Side-chain changes in a minibinder against UDP-N-acetylenolpyruvoylglucosamine reductase

A valine on a strand offers a small greasy foothold in the middle of this site, with polar strand residues beside it and a tyrosine-bearing loop nearby. The target is UDP-N-acetylenolpyruvoylglucosamine reductase from Actinomycetes, an enzyme of bacterial cell wall synthesis, and the binder is a 72-residue, three-helix minibinder. All structures and binding outcomes here are a computer model's predictions, with nothing measured.

Target sequence: MDSPGSSESGTGLRVDTTGCAVDDLVYCGAVQVAADSAEPWDGIVERAVTEGWLGVEALSGLPGSIADVTLANASAYGQSVSDAVVSVRTWDRSVDRQRTFAAVECGFGPGTSRFTERLADGSRRYDVREVTLLLKQGDLTAPIRDDALAARLGITSGQRVPLARVRRAVLGD

Starting binder: MPEESFTEEERELLEEAAREMRLLDEQGNEELWREMEKIYSAILFSRKFGGPISPRVKERFEKLSRKIRERQ

A model of the two together, with the target as the first chain:
Amino acid sequence: MDSPGSSESGTGLRVDTTGCAVDDLVYCGAVQVAADSAEPWDGIVERAVTEGWLGVEALSGLPGSIADVTLANASAYGQSVSDAVVSVRTWDRSVDRQRTFAAVECGFGPGTSRFTERLADGSRRYDVREVTLLLKQGDLTAPIRDDALAARLGITSGQRVPLARVRRAVLGD
Amino acid sequence: MPEESFTEEERELLEEAAREMRLLDEQGNEELWREMEKIYSAILFSRKFGGPISPRVKERFEKLSRKIRERQ
């Protein structure tokens, strides 16, 4: 679905909500979201808050593209990009072909992933082309366990709030 | 990563699905690759939100794996 006539945020997303289809897989209650590598991260988060896709709302306002935040496994307030990733499609410059990595193959850790690898000439080995996320559908967050976020929201640890409330709190008061 | 909270069966299925995705990727078979990606997502979703993997997910995995092997 496109959002023409507004900002470029979230317009390059390919969204699959068919997990509830009669002849489909049993991941009803989530969506797969594929984004081209240059898609602005905060545009995806804004779209997710608007559509009720939870799991990235606390990563509001992070700079860069989905490729940038995936490469770094960006984390804040108890959420990490890697928790949402299904797969990363790349061009592998060392062998000059497409290479797609499932999340278990991405080597995600604090501040890092397989995609930080550089070739001898200093360029990155992998050109990230597409990232696919899996996000749960819902109006409310998962229970909030991060103390800084709970304090910012004025809630007790373990409570759930609307996604938009988290985004507003994270973006600034 | 989520591996800490997966059962052995869940981990094995994820790894097997990832291997099949890699083979399909090498063959340029995007259509079957995306079908296997949906199965991979279903396994992840099961673990995060529901407990054991649904028999339907296992059936879809086995059916697709058989289809992939029959192309050999």
């Amino acid at each position: 679905m496109d959002s023409p006539g507004s900002s470029e945020s979230g317009t390059g997303l390919r969204v699959d909500t068919t997990g509830c289809a009669v002849d489909d897989l049993v991941y009803c209650g989530a969506v797969q979201v594929a984004a081209d590598s240059a898609e602005p991260w905060d545009g995806i988060v804004e779209r997710a808050v608007t559509e009720g896709w939870l799991g990235v709302e606390a990563l509001s306002g992070l700079p860069g593209s989905i490729a940038d935040v995936t490469l770094a496994n960006a984390s804040a307030y108890g959420q990490s990009v890697s928790d949402a990733v299904v797969s990363v499609r790349t061009w592998d410059r060392s062998v000059d072909r497409q290479r797609t990595f499932a999340a278990v193959e991405c080597g995600f850790g604090p501040g890092t992933s397989r995609f930080t690898e550089r070739l001898a000439d200093g360029s990155r080995r992998y050109d990230v082309r597409e990232v696919t996320l899996l996000l749960k559908q819902g109006d409310l967050t998962a229970p909030i366990r991060d103390d800084a976020l709970a304090a910012r929201l004025g809630i007790t640890s373990g409570q759930r709030v609307p996604l938009a409330r988290v985004r507003r709190a994270v973006l600034g008061d | 990563m989520p591996e800490e909270s997966f059962t052995e069966e869940e981990r094995e299925l994820l790894e097997e699905a990832a291997r099949e995705m890699r083979l399909l990727d090498e063959q340029g078979n995007e259509e079957l690759w995306r079908e296997m990606e949906k199965i991979y997502s279903a396994i992840l979703f099961s673990r995060k939100f529901g407990g054991p993997i649904s028999p339907r997910v296992k059936e879809r995995f086995e059916k697709l794996s058989r289809k992939i092997r029959e192309r050999q």

Each round alters the parent sequence, meaning the best design so far, and is compared with it. Changed residues belong to the binder, and the residues they touch belong to the target.

Round 1. Ser41Trp replaces a small residue in helix 2 that rests against the target's Tyr27, Gln32 and Leu134. The modelled interaction gets much weaker, and the change is dropped. Tryptophan adds contacts with Ala30 and Val86, but the binder's Glu30 and Arg34 lose their salt bridges. The rigid double ring probably needs more room than this spot offers.

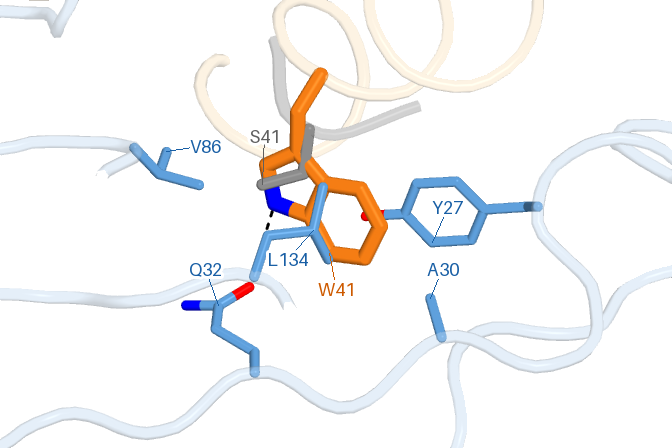
Ser41Trp is shown with Tyr27, Ala30, Gln32, Val86 and Leu134, with the old side chain gray, the new one orange and target residues blue. Each close-up shows one of several predicted models, with close polar atoms joined by dashes; a bond that most other predictions lack is treated as absent in the text.

Round 2. Asp25Glu lengthens an acid in helix 1 that hydrogen-bonds to Gln98 and to the side chain and backbone of Thr100. Predicted affinity increases, and Glu25 enters the parent sequence. It keeps those bonds and now also lies against Gln98 and Arg99, while the binder's Leu14 reaches the target's Val104. The extra methylene likely lets the acid meet this strand more comfortably. The same salt bridges vanish as in round 1, so they seem dispensable.

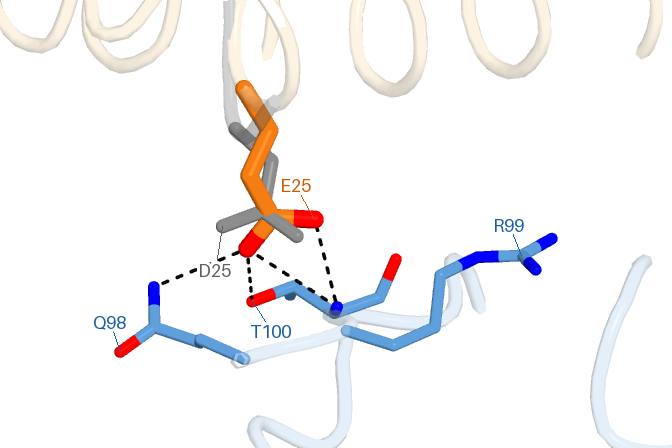
Asp25Glu is shown with Gln98, Arg99 and Thr100.

Round 3. Leu14Ser, Glu25His and Ser41Phe come together. Leu14 touches Val104, Glu25 bonds to Gln98 and Thr100, and Ser41 meets Tyr27 and bonds to Gln32. The design ranks far worse and is discarded. The model cannot place it reliably on the target, so there are no new contacts to read. Phenylalanine may repeat the crowding suspected for tryptophan, but no single change can be blamed.

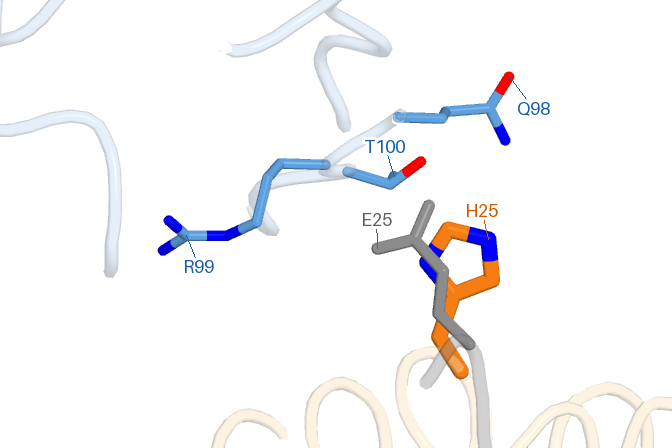
Glu25His is shown with Gln98, Arg99 and Thr100.

Round 4. Arg56Gln removes a charge from helix 3, where the arginine only grazes Val22 and Asp23. Predicted affinity is essentially unchanged, and the parent sequence stands. Glutamine makes no lasting contact, suggesting that this position contributes little.

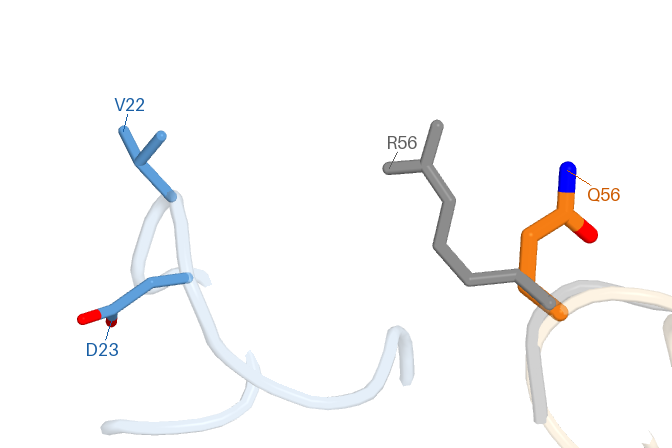
Arg56Gln is shown with Val22 and Asp23.

Round 5. Ile39Met exchanges a branched helix 2 residue, which leans on the target's Leu25, for a flexible one. The two designs rank about level, so Ile39 stays. Methionine finds no stable partner, while the binder's Lys38 bonds to Thr18 and its Ser41 touches Leu134. The Leu25 contact appears minor or easily offset.

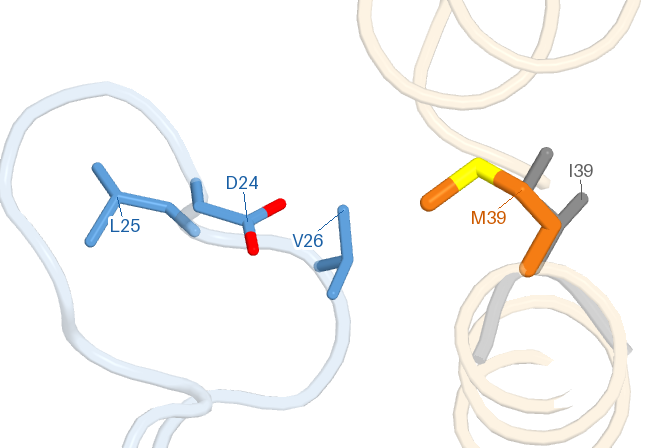
Ile39Met is shown with Asp24, Leu25 and Val26.

Round 6. Glu25Tyr puts an aromatic ring in place of the acid that lies along Gln98, Arg99 and Thr100. This is predicted to weaken binding, and Glu25 is retained. Tyrosine still covers that stretch and bonds to Arg89 and, through the backbone, to Gln98, but the Thr100 bonds disappear. The binder's Tyr40 also loses its bond to the backbone of Ala103. New contacts seem a poor substitute for a carboxylate paired with Thr100.

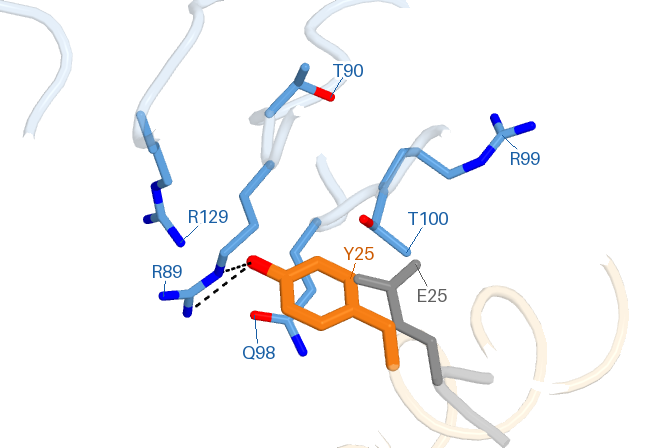
Glu25Tyr is shown with Arg89, Thr90, Gln98, Arg99, Thr100 and Arg129.

Round 7. Glu37Val shortens a helix 2 residue that sits against Val86 and hydrogen-bonds to Ser87. The variant comes out behind in the prediction and is set aside. Valine only brushes Gln32 and Val86, and the binder's Leu44 also slips off Val86. A short, branched side chain may lack the reach needed here, and it is a poorer helix former too.

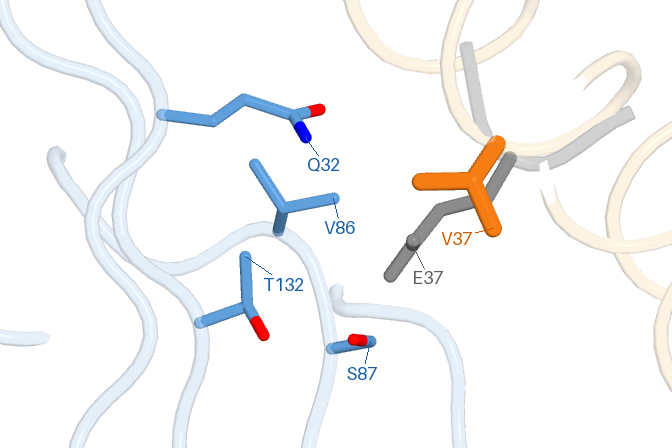
Glu37Val is shown with Gln32, Val86, Ser87 and Thr132.

Round 8. Ser41Ala, Lys48Ala and Arg60His are combined. Ser41 contacts Tyr27 and Gln32, Lys48 in helix 2 bonds to the backbone of Asp83, and Arg60 in helix 3 bonds to the backbone of Asp23 and touches Leu25. The modelled interaction holds about steady, and none is kept. Both alanines make only glancing contact, while histidine still engages Asp23 and Leu25. The lost hydrogen bonds look inessential, although opposing effects could cancel.

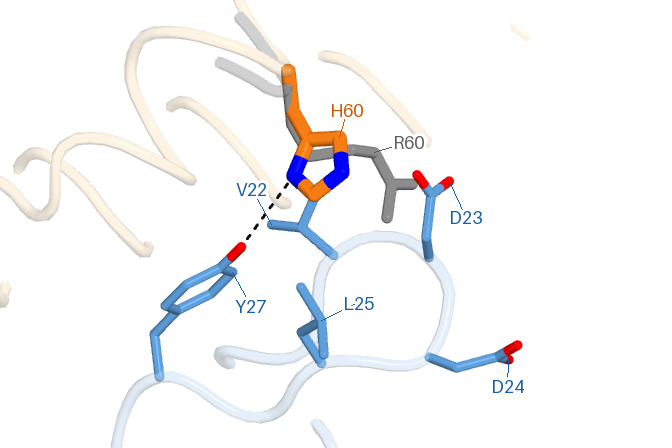
Arg60His is shown with Val22, Asp23, Asp24, Leu25 and Tyr27.

Round 9. Ser41Lys puts a long, charged chain where serine touches Tyr27 and bonds to Gln32. The ranking hardly moves, so the parent sequence remains. Lysine keeps a bond to Gln32 and reaches Val86, presumably bending in a way tryptophan cannot. The binder's Glu37 loses its Val86 and Ser87 contacts at no net cost, so those contacts alone may not explain round 7.

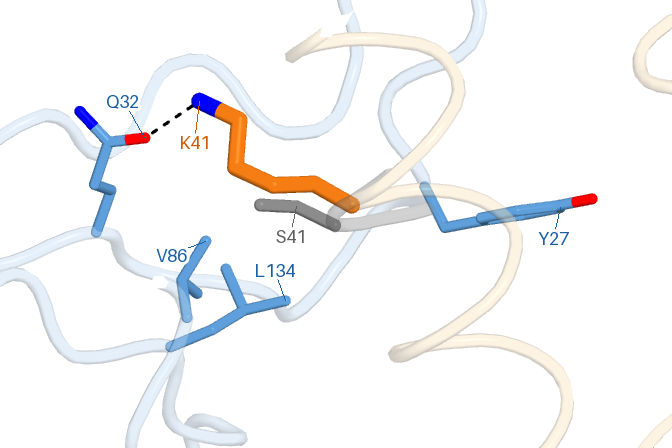
Ser41Lys is shown with Tyr27, Gln32, Val86 and Leu134.

Round 10. Tyr40Trp enlarges a helix 2 ring that lies on Val86, Ala102 and Val104 and hydrogen-bonds to the backbone of Ala103 and Val104. Predicted affinity decreases sharply, and Tyr40 stays. Tryptophan touches Val86, Ala102 and Ala103 but makes neither bond, and both it and the binder's Leu14 lose hold of Val104. This spot apparently wants a ring with a hydroxyl at its tip.

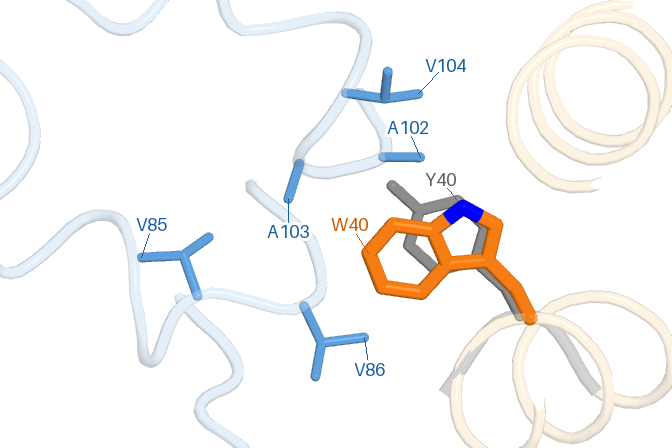
Tyr40Trp is shown with Val85, Val86, Ala102, Ala103 and Val104.

Round 11. Ala18Arg places a long, positive side chain in helix 1, where alanine rests against Glu105. The design falls far behind in the prediction and is not carried forward. Arginine forms a salt bridge with Glu105 and spreads over Ala102 and Val104, but the binder's Tyr40 loses its backbone bonds and its Leu14 leaves Val104. The new charge pair seems to come at the expense of the tyrosine's seat.

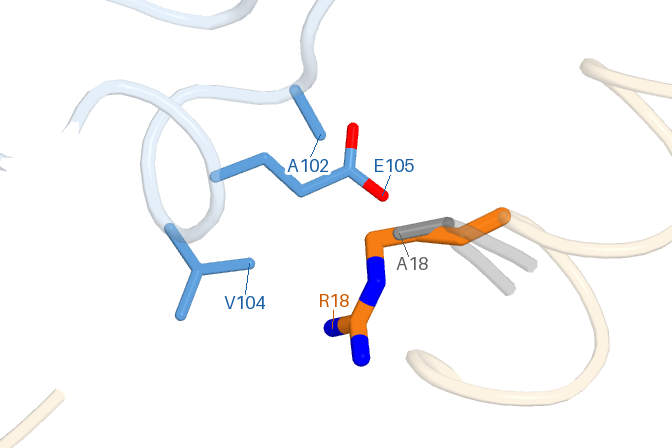
Ala18Arg is shown with Ala102, Val104 and Glu105.

Round 12. Ala18Met replaces the same alanine beside Glu105 with a long, uncharged chain. It ranks worse, and Ala18 is kept. Methionine also covers Ala102 and Val104, and the binder's Tyr40 and Leu14 both lose contact with Val104. Since charged and neutral chains each disturb this patch, size is the likely problem.

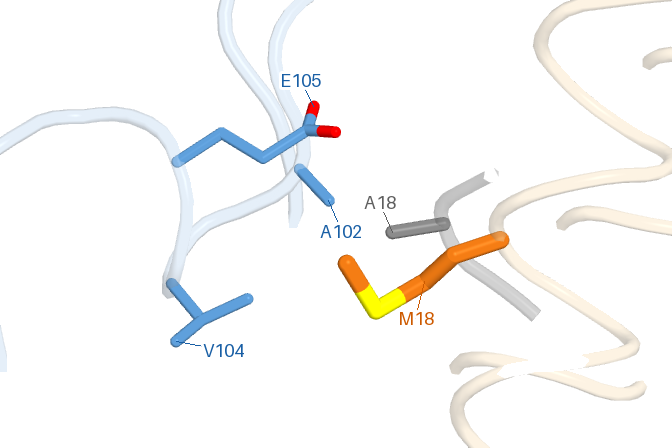
Ala18Met is shown with Ala102, Val104 and Glu105.

Round 13. Ser41Ala, now alone, removes the hydroxyl that bonds to Gln32 from a residue that also touches Tyr27. Predicted binding stays much the same, as does the parent sequence. Alanine nestles against Tyr27 and Val86, so modest nonpolar contact seems to serve as well as the hydrogen bond.

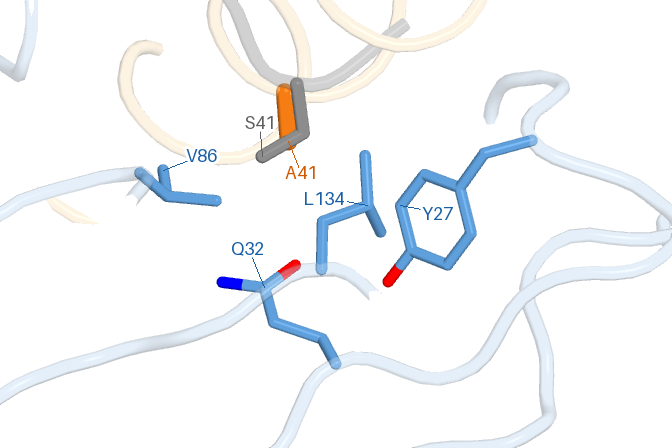
Ser41Ala is shown with Tyr27, Gln32, Val86 and Leu134.

Round 14. Phe49Tyr adds a hydroxyl to a helix 2 ring that lies against Lys136. The modelled interaction gets stronger, and Tyr49 joins the parent sequence. The ring keeps Lys136 and also reaches Leu54. Elsewhere, the binder's Glu37 switches its bond from Ser87 to Gln32, and its Val57 meets Leu25. No hydrogen bond appears for the new hydroxyl, so the gain may come from broader packing.

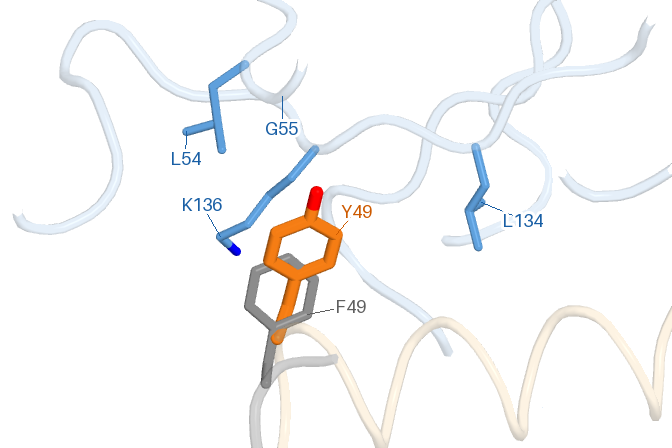
Phe49Tyr is shown with Leu54, Gly55, Leu134 and Lys136.

Round 15. Arg19Glu reverses the charge of a helix 1 residue with no regular partner on the target. The prediction shows no real difference, and Arg19 stays. Glutamate ends up near the like-charged Glu105, and the binder's Val57 and Arg60 lose contact with Leu25. Water probably softens the repulsion at this outlying position.

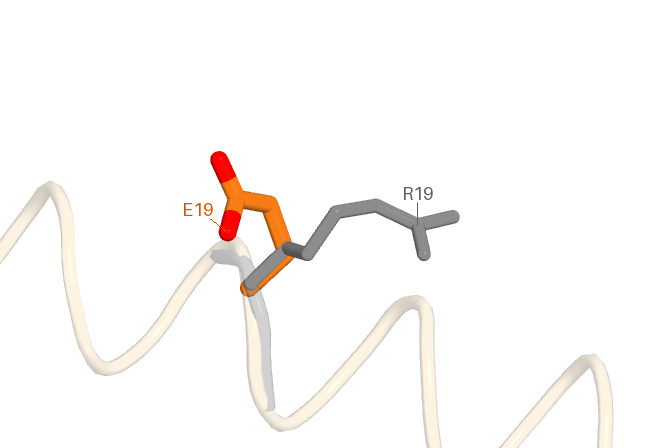
Arg19Glu is shown with no target residue close enough to draw.

Round 16. Glu37His, Lys38Asn and Ser41Ala alter one stretch of helix 2. In the parent sequence, Glu37 and Ser41 both bond to Gln32, and Lys38 forms a salt bridge with Asp23. The trio is predicted to strengthen binding, and all three are adopted. His37 lies on Val86 and bonds to Ser87, Asn38 takes over bonding to Gln32, and Ala41 touches Val86. This division of labor may suit the strands better. Ser41Ala was neutral alone in an earlier parent sequence, but the credit here cannot be divided.

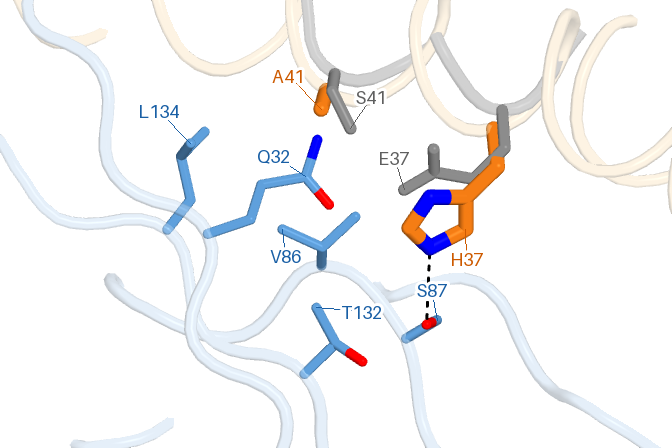
Glu37His and Ser41Ala are shown with Gln32, Val86, Ser87, Thr132 and Leu134.

The best design overall carries Asp25Glu, Glu37His, Lys38Asn, Ser41Ala and Phe49Tyr. It ranks far better than the starting binder, and its interface is predicted with confidence.

Final binder: MPEESFTEEERELLEEAAREMRLLEEQGNEELWREMHNIYAAILFSRKYGGPISPRVKERFEKLSRKIRERQ

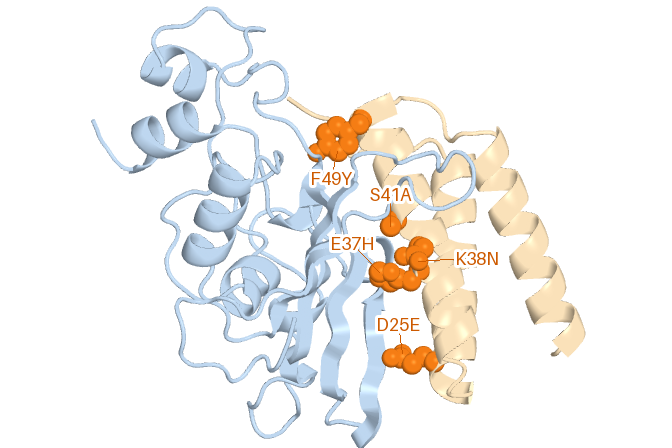
The final complex is shown with the target pale blue, the binder pale orange and the side chains that differ from the start as orange spheres.

The predictions favor a binder whose helix 2 covers the target's Val86, here with His37, Tyr40, Ala41 and Leu44. Position 40 does best as tyrosine, able to bond to the backbone of Ala103 and Val104, with a small residue at 18 leaving it room. Glutamate is preferred at 25, facing Gln98 and Thr100, and tyrosine at 49, against Leu54 and Lys136. Histidine at 37 and asparagine at 38, which bond to Ser87 and Gln32, are favored as a set with Ala41. The binder's Phe45 spans Tyr27 to Lys136 in the final model, though it is never varied.

The changes at binder positions 19, 39 and 56 make little predicted difference. What the predictions disfavor is tryptophan at 40 or 41, long side chains at 18, tyrosine at 25 and valine at 37. On this target, added contacts seem to help only when they leave the hydrogen bonds of the binder's Glu25 and Tyr40 intact and do not crowd helix 2.